The target is the nuclease-associated modular DNA-binding 1 domain-containing protein from Acinetobacter.

Target sequence: MLAISSNKVAVLVQKGILRKNEDNPLSVQIEACSLLNLKNKLLSDKFISYLDAAKQLNCSANWIKKYWCNTGFLSIEDLVYWKLINKNELTKILNLKEEFITGAEASSLLGMRHSHITNLQKQGLIKPHYFGKTDKKVRLFKKTEVLKLFPAID

Starting nanobody, numbered sequentially along the chain: QVQLVESGGGSVQAGGSLRLSCAASGSISRFSVMGWYRQAPGKQRELVAAILDTGTTFYADFVKGRFTISRDNAKNTVYLQMNSLKPEDTAVYYCKAIRKRTSEDDERKVYWGQGTQVTVSS

The two are predicted to dock like this:
């Protein structure tokens, strides 16, 4: 059920999410096509809320932006009062996380400072994998490779 | 001083289930990782499963699909749910935790529990 207050409608028009009917500039009537597009996005089974996506990724908003948005893997559909994530994009990231971890996660697993992960890489003890659809890439490591170091460090 | 106390071990028939618990004497938010190891007689201690403070989980290949690690921060406890147990799972199971490093405390600290026996009969 989609109930939108008049104050929210005004903001949505100002931000370009909804459009006024152009035939009557003094009217607050909303162009039907723009309202239908908003409703279709909000009611679609193809989207999930940003908060629910963050729970599934088990990370903060800053981590989502750094690791997934800046690299082009994930886009946030920002509709002012709703932030939506495409479920297909989220699923691809979850599949990637089954095999790969970040340097921060590797440091947490090994109980070491993050700089030690880079040093292990320089020594050839772990292999970096760089991922991204833009010129901004994120460095990831295979879980299995990091796990092989775990007993040796202790 | 940190203490880790395992419980939930025992004897079970093959195909059965057990749930191990590892209770910490303080907040588990202090640890970057907690996990379970096992050691059968005459063998080296081996990783079974681990969970990070972020919730990311790791499993050894031999337990994939049968065991689940989880944690409850309110109870300061980490769990290992073991299903479809086999005689080769017979071992002493140990809880391990590694303390988070901070800017004020750069010392890496590893803590082990005393172990709990799991015996799976055919």
């Amino acid at each position: 059920m989609l109930a939108i207050s008049s104050n929210k409608v005004a903001v949505l028009v100002q931000k370009g999410i909804l459009r006024k009917n152009e035939d009557n500039p003094l009217s607050v009537q909303i162009e039907a096509c723009s309202l239908l597009n908003l409703k279709n996005k909000l009611l679609s089974d193809k989207f999930i809320s940003y908060l629910d996506a963050a729970k599934q990724l088990n990370c903060s908003a800053n981590w989502i932006k750094k690791y997934w948005c800046n690299t082009g893997f994930l886009s946030i559909e920002d509709l002012v009062y709703w932030k939506l994530i495409n479920k297909n994009e989220l699923t691809k990231i979850l599949n990637l996380k089954e095999e790969f971890i970040t340097g921060a996660e590797a440091s947490s697993l090994l109980g070491m400072r993050h700089s030690h992960i880079t040093n292990l890489q320089k020594q050839g003890l772990i292999k970096p994998h760089y991922f991204g659809k833009t010129d901004k890439k994120v460095r990831l490591f295979k879980k299995t490779e990091v796990l092989k170091l775990f007993p040796a460090i202790d | 001083q940190v203490q880790l106390v395992e419980s939930g071990g025992g004897s079970v028939q093959a195909g059965g289930s057990l749930r191990l618990s590892c209770a910490a004497s303080g907040s588990i938010s202090r640890f970057s990782v907690m996990g379970w190891y096992r050691q059968a007689p005459g063998k080296q201690r081996e990783l079974v499963a681990a969970i990070l403070d972020t919730g990311t989980t790791f499993y050894a290949d031999f337990v994939k699909g049968r065991f689940t690690i989880s944690r409850d921060n309110a109870k300061n406890t980490v769990y290992l749910q073991m299903n479809s147990l086999k005689p080769e799972d017979t071992a002493v199971y140990y809880c391990k935790a590694i303390r988070k490093r901070t800017s004020e405390d750069d010392e890496r600290k590893v803590y082990w529990g005393q172990g709990t026996q799991v015996t799976v009969s055919s």

All structures and binding changes here are computed predictions, not laboratory measurements.

Valine 33, in the nanobody's CDR1, rests against the target's Leu109. True or false: mutating it to phenylalanine gives weaker predicted binding than the starting design? True, and by a wide margin. The variant has no reliable docked arrangement, perhaps because the ring is too large for the space. The starting design remains the incumbent, the best so far.

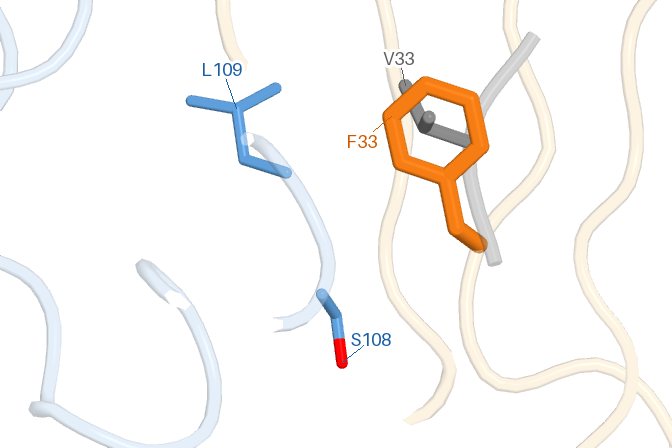
Valine 33 to phenylalanine beside the target's Ser108 and Leu109, with the old side chain gray, the new one orange and target residues blue. The close-ups each come from a single predicted structure, whose polar contacts are dashed; a bond that most other predictions lack is treated as absent in the text.

Threonine 54 in CDR2 hydrogen-bonds through its backbone to the target's Asn58. How does predicted affinity change with threonine 54 to lysine? It falls. Lysine only grazes Asn58, and the lost bond probably outweighs a new contact between the nanobody's Tyr37 and the target's Ala152.

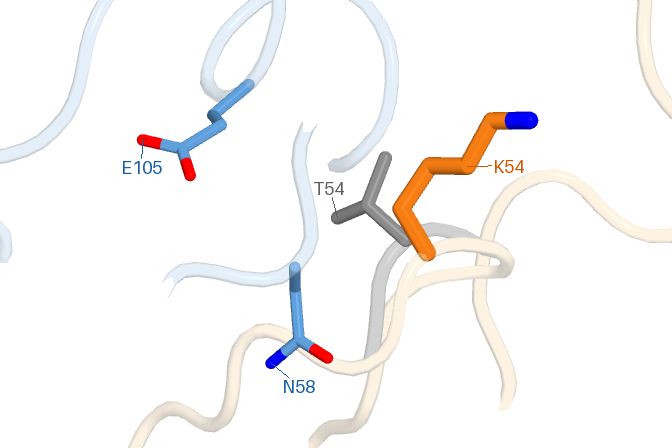
Threonine 54 to lysine, with the target's Asn58 and Glu105.

Arginine 108 in CDR3 hydrogen-bonds to the backbone of the target's Leu110 and Gly111, lies against Gly111 and forms a salt bridge with Asp154. Would arginine 108 to alanine be a gain or a loss for binding? A large predicted loss. No dependable complex emerges. A methyl group offers neither charge nor hydrogen bonds, so the mutation likely removes an anchor.

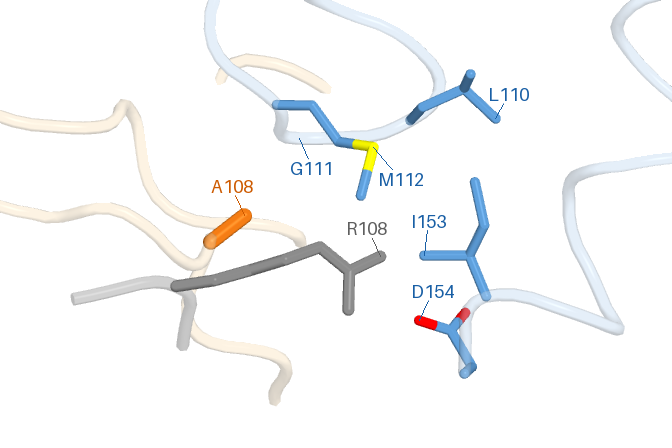
Arginine 108 to alanine, laid onto the earlier pose, with the target's Leu110, Gly111 and Asp154.

Lysine 96 in CDR3 leans on the target's Phe150 and also pairs with Asp154. What does lysine 96 to leucine do to predicted binding? Nothing notable, so the incumbent stays. Leucine only brushes Phe150, and the nanobody's Ser32 loses hold of the target's Ser108. A new salt bridge from the nanobody's Glu104 to the target's Arg113 may compensate.

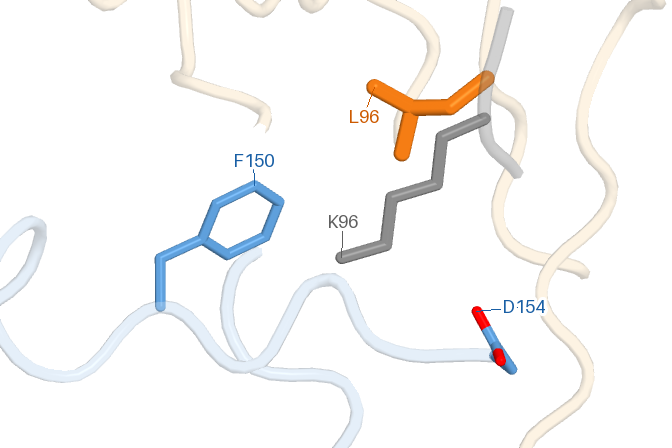
Lysine 96 to leucine, with the target's Phe150 and Asp154.

Phenylalanine 58 in CDR2 sits against the target's Ile101, Leu109, Lys143 and Leu147. True or false: the phenylalanine 58 to valine variant is expected to bind less tightly than the incumbent? False; binding is roughly equal, and the mutation is not kept. Valine retains both leucine contacts while the nanobody shifts, and its Thr54 gains a hydrogen bond to the target's Glu105. That adjustment may offset the missing ring.

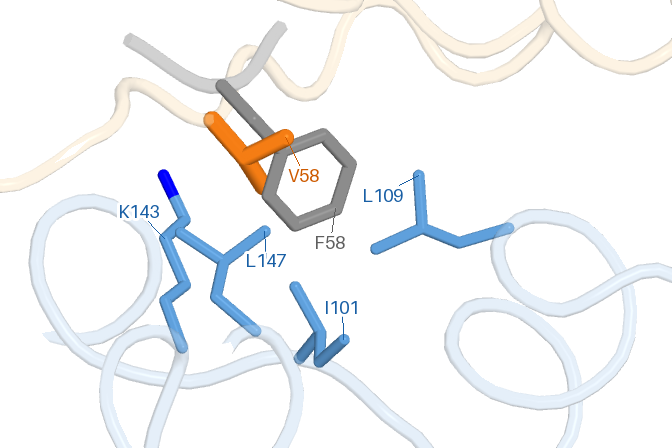
Phenylalanine 58 to valine, with the target's Ile101, Leu109, Lys143 and Leu147.

Serine 32 in CDR1 touches the target's Ser108 and hydrogen-bonds to its backbone. What happens to predicted affinity with serine 32 to glycine? It rises, and this variant becomes the incumbent. Glycine hardly meets Ser108, but the nanobody's Tyr37 reaches the target's Ala152, Thr54 bonds to the target's Glu105, and Lys96 bonds to the backbone of the target's Pro151. A smaller, more flexible residue may let the rest of the surface settle.

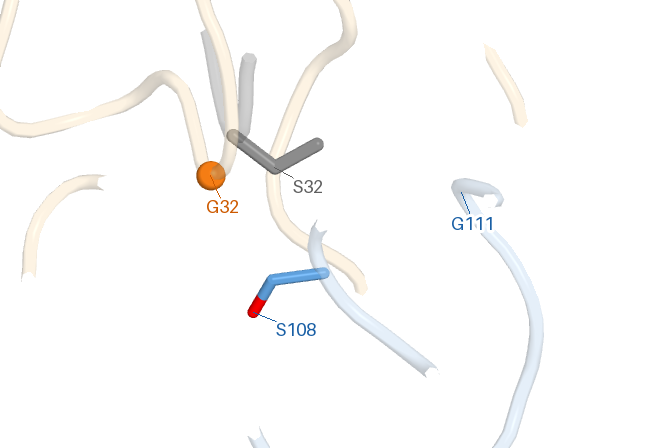
Serine 32 to glycine, with the target's Ser108 and Gly111.

Aspartate 106 in CDR3 originally paired with the target's Arg113, but has no consistent contact in the incumbent. Is aspartate 106 to asparagine a gain or a loss? A predicted loss. Asparagine only skims Arg113, while the nanobody's Arg101 regains a bond to the target's Gly111 backbone. The contacts do not explain the decline, though a negative charge near Arg113 may help at a distance.

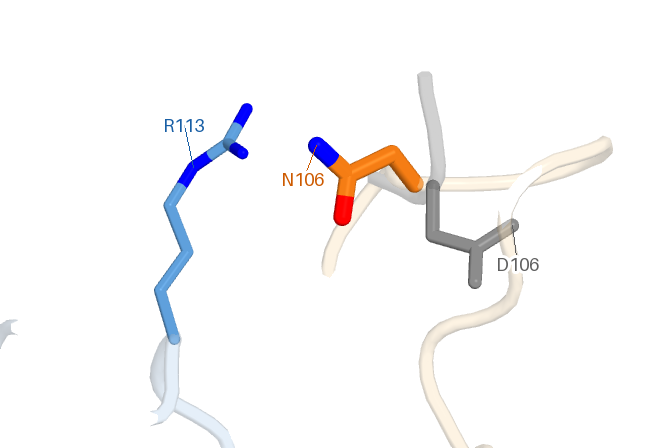
Aspartate 106 to asparagine, with the target's Arg113.

Isoleucine 98 in CDR3 lightly touches the target's Leu109, Leu110, Gly111, Phe150 and Asp154. What does isoleucine 98 to tyrosine do? Predicted binding holds steady, and isoleucine stays. The ring settles against Phe150 and two CDR3 arginines gain bonds to the target's backbone. However, the nanobody's Tyr37 loses Phe150, and its Thr54 and Lys96 lose their recently acquired hydrogen bonds, which looks like an even trade.

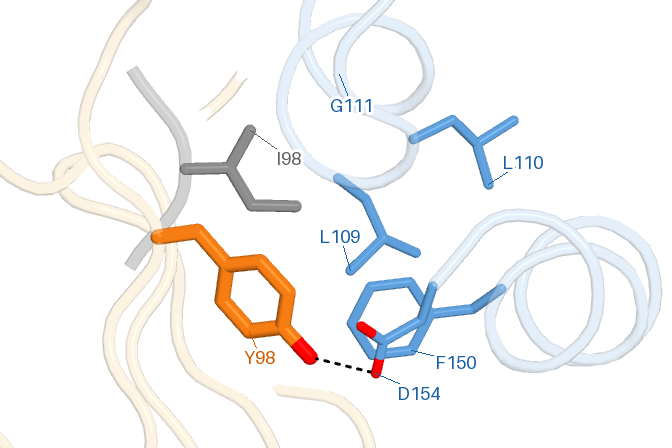
Isoleucine 98 to tyrosine, with the target's Leu109, Leu110, Gly111, Phe150 and Asp154.

Glycine 32 in CDR1 just grazes the target's Ser108. True or false: glycine 32 to tyrosine weakens predicted binding? True, and severely. The model cannot place this variant with confidence. Since glycine also outperforms serine, there is probably little room here.

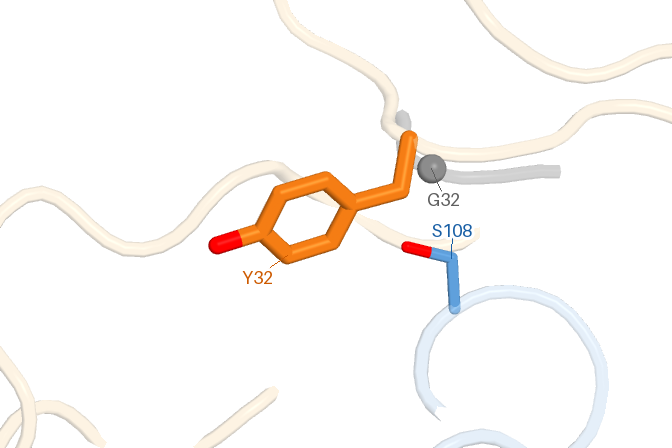
Glycine 32 to tyrosine, with the target's Ser108.

The nanobody's arginine 108 still grips the target's Leu110, Gly111 and Asp154. How does predicted affinity respond to arginine 108 to asparagine? It falls steeply, and no trustworthy arrangement is found. Asparagine can donate hydrogen bonds yet fares poorly, as alanine does, suggesting that arginine's length, charge or both are needed.

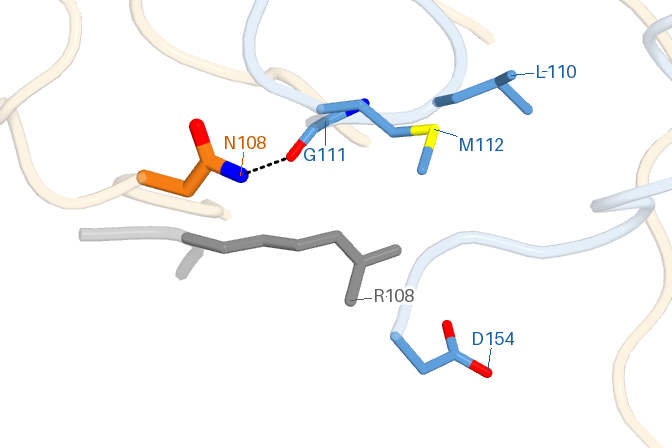
Arginine 108 to asparagine, with the target's Leu110, Gly111 and Asp154.

The nanobody's phenylalanine 58 still spans the target's Ile101, Leu109, Lys143 and Leu147. Would phenylalanine 58 to leucine be a gain or a loss? A large predicted loss. Leucine keeps only Lys143 and Leu147, and the nanobody's Leu47 and Leu52 each lose a contact. Valine's tolerance argues against a simple need for bulk. Keeping hold of Leu109 may matter, although valine was tried before Gly32 was in place.

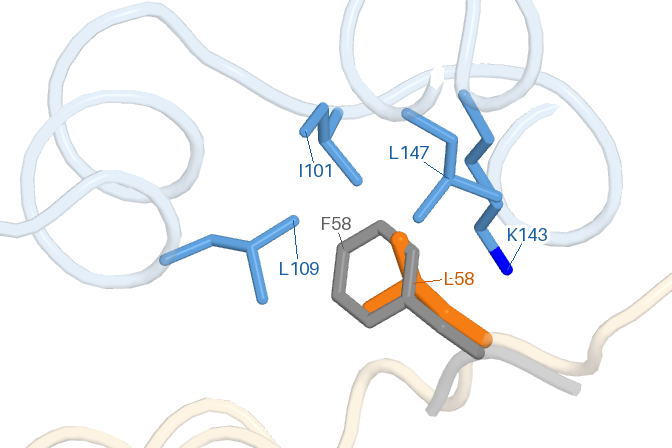
Phenylalanine 58 to leucine, with the target's Ile101, Leu109, Lys143 and Leu147.

Leucine 52 in CDR2 lies across the target's Glu105, Ser108 and Leu109. What does leucine 52 to valine do to predicted binding? It weakens it. Valine no longer reaches Glu105, and the nanobody's Arg108 loses its bond to the target's Gly111. The shorter side chain probably fills this space less well, despite a new hydrogen bond from the neighboring Asp53 to the target's Ser108.

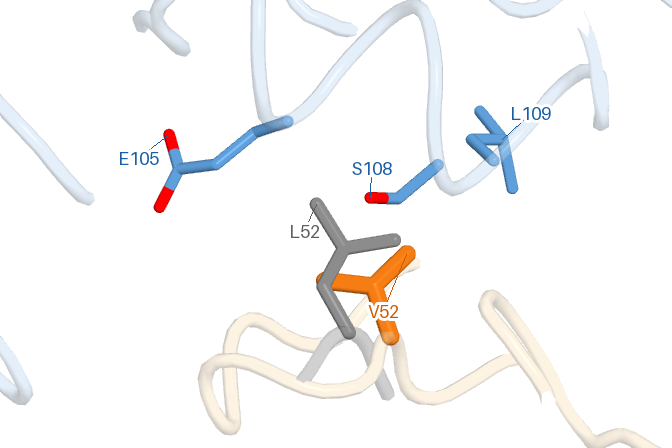
Leucine 52 to valine, with the target's Glu105, Ser108 and Leu109.

Glycine 55 in CDR2 makes only glancing contact with the target's Asn58. True or false: the glycine 55 to valine variant is expected to bind less tightly than the incumbent? False; it is predicted to bind more tightly and takes over as incumbent, retaining Gly32. Valine itself has no lasting target contact, but the nanobody repositions. Its Val33 now forms a backbone-to-backbone hydrogen bond with the target's Leu109 and meets Leu147, while its Leu47 trades the target's Leu147 for Pro151. The benefit seems indirect, perhaps because valine restricts the shape of CDR2.

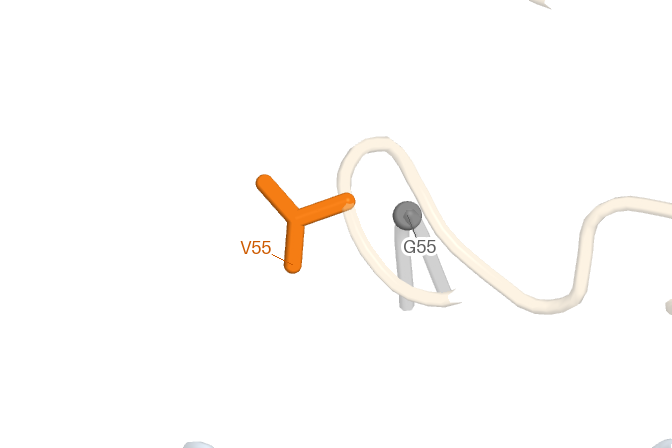
Glycine 55 to valine, with the old nanobody laid onto the new pose and no target residue close enough to draw.

In this new arrangement, the nanobody's glycine 32 brushes the target's Leu109. How does predicted affinity change with glycine 32 to proline? It drops sharply. Proline only grazes the target's Ser108, the nanobody moves, and its Val33 loses both the backbone bond to Leu109 and the contact with Leu147. Proline's rigid ring likely prevents the close fit that glycine allows.

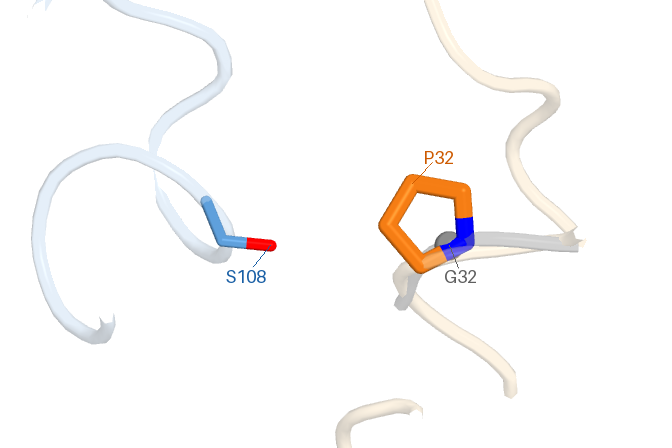
Glycine 32 to proline, with the old nanobody laid onto the new pose, beside the target's Ser108.

Glutamate 104 in CDR3 makes a salt bridge and a backbone hydrogen bond with the target's Arg113, and bonds to the backbone of His114. Is glutamate 104 to aspartate a gain or a loss? Neither, in the prediction, so glutamate stays. The shorter acid still touches Arg113 and keeps that backbone bond, but loses the salt bridge and the His114 bond. Those two interactions apparently contribute little.

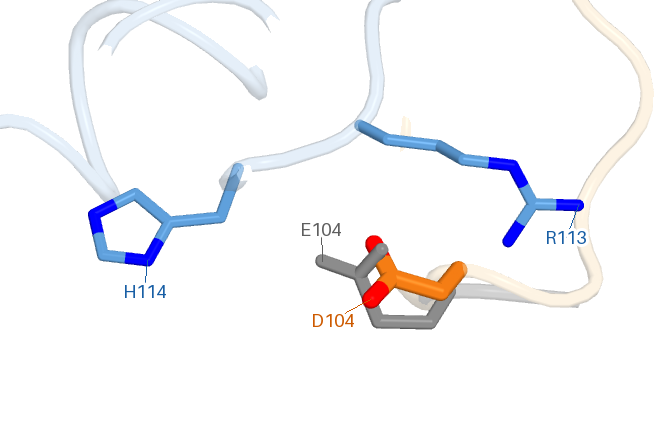
Glutamate 104 to aspartate, with the target's Arg113 and His114.

Aspartate 53 in CDR2 forms a salt bridge with the target's Lys143. What does aspartate 53 to glutamate do to predicted binding? It weakens it greatly. Glutamate finds no stable partner, the nanobody shifts, and its Val33 loses the Leu109 backbone bond along with its contacts to the target's Leu147 and Phe150. The charge is unchanged, so the extra carbon probably spoils the geometry.

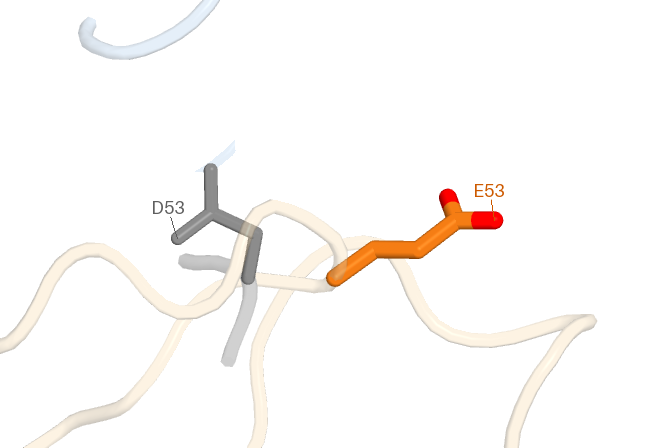
Aspartate 53 to glutamate, with the old nanobody laid onto the new pose and no target residue close enough to draw.

The best design combines serine 32 to glycine with glycine 55 to valine. It is predicted to bind far better than the start, with moderate confidence in the modelled interface.

Final nanobody: QVQLVESGGGSVQAGGSLRLSCAASGSISRFGVMGWYRQAPGKQRELVAAILDTVTTFYADFVKGRFTISRDNAKNTVYLQMNSLKPEDTAVYYCKAIRKRTSEDDERKVYWGQGTQVTVSS

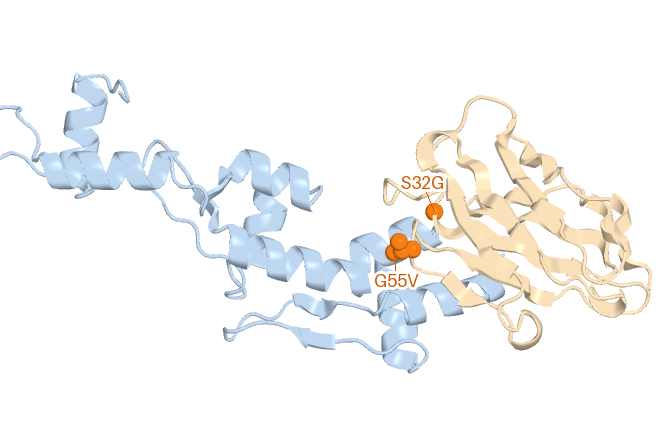
The final complex, with the target pale blue, the nanobody pale orange and side chains that differ from the start as orange spheres.

What, then, does this target want? The predictions favor hydrophobic coverage of its helical Leu109, Leu147 and Phe150, supplied by the nanobody's Val33, Leu52, Phe58 and Ile98, with framework Tyr37 and Leu47 helping on Phe150. Around that patch they favor a short acid at nanobody position 53, facing the target's Lys143, and arginine at 108, which ends up against the target's Gly111 and Ile153, although it was tested only in the earlier arrangement. Glycine at 32 and valine at 55 appear to help by shaping the fit, while positions 96, 98 and 104 tolerate the substitutions tried.

The predictions argue against bulk or rigidity at nanobody position 32, a ring at 33, lysine at 54, shortening Leu52 or Arg108, and neutralizing Asp106. They also caution against assuming that similar residues are interchangeable: glutamate at 53 and leucine at 58 both carry a large predicted cost.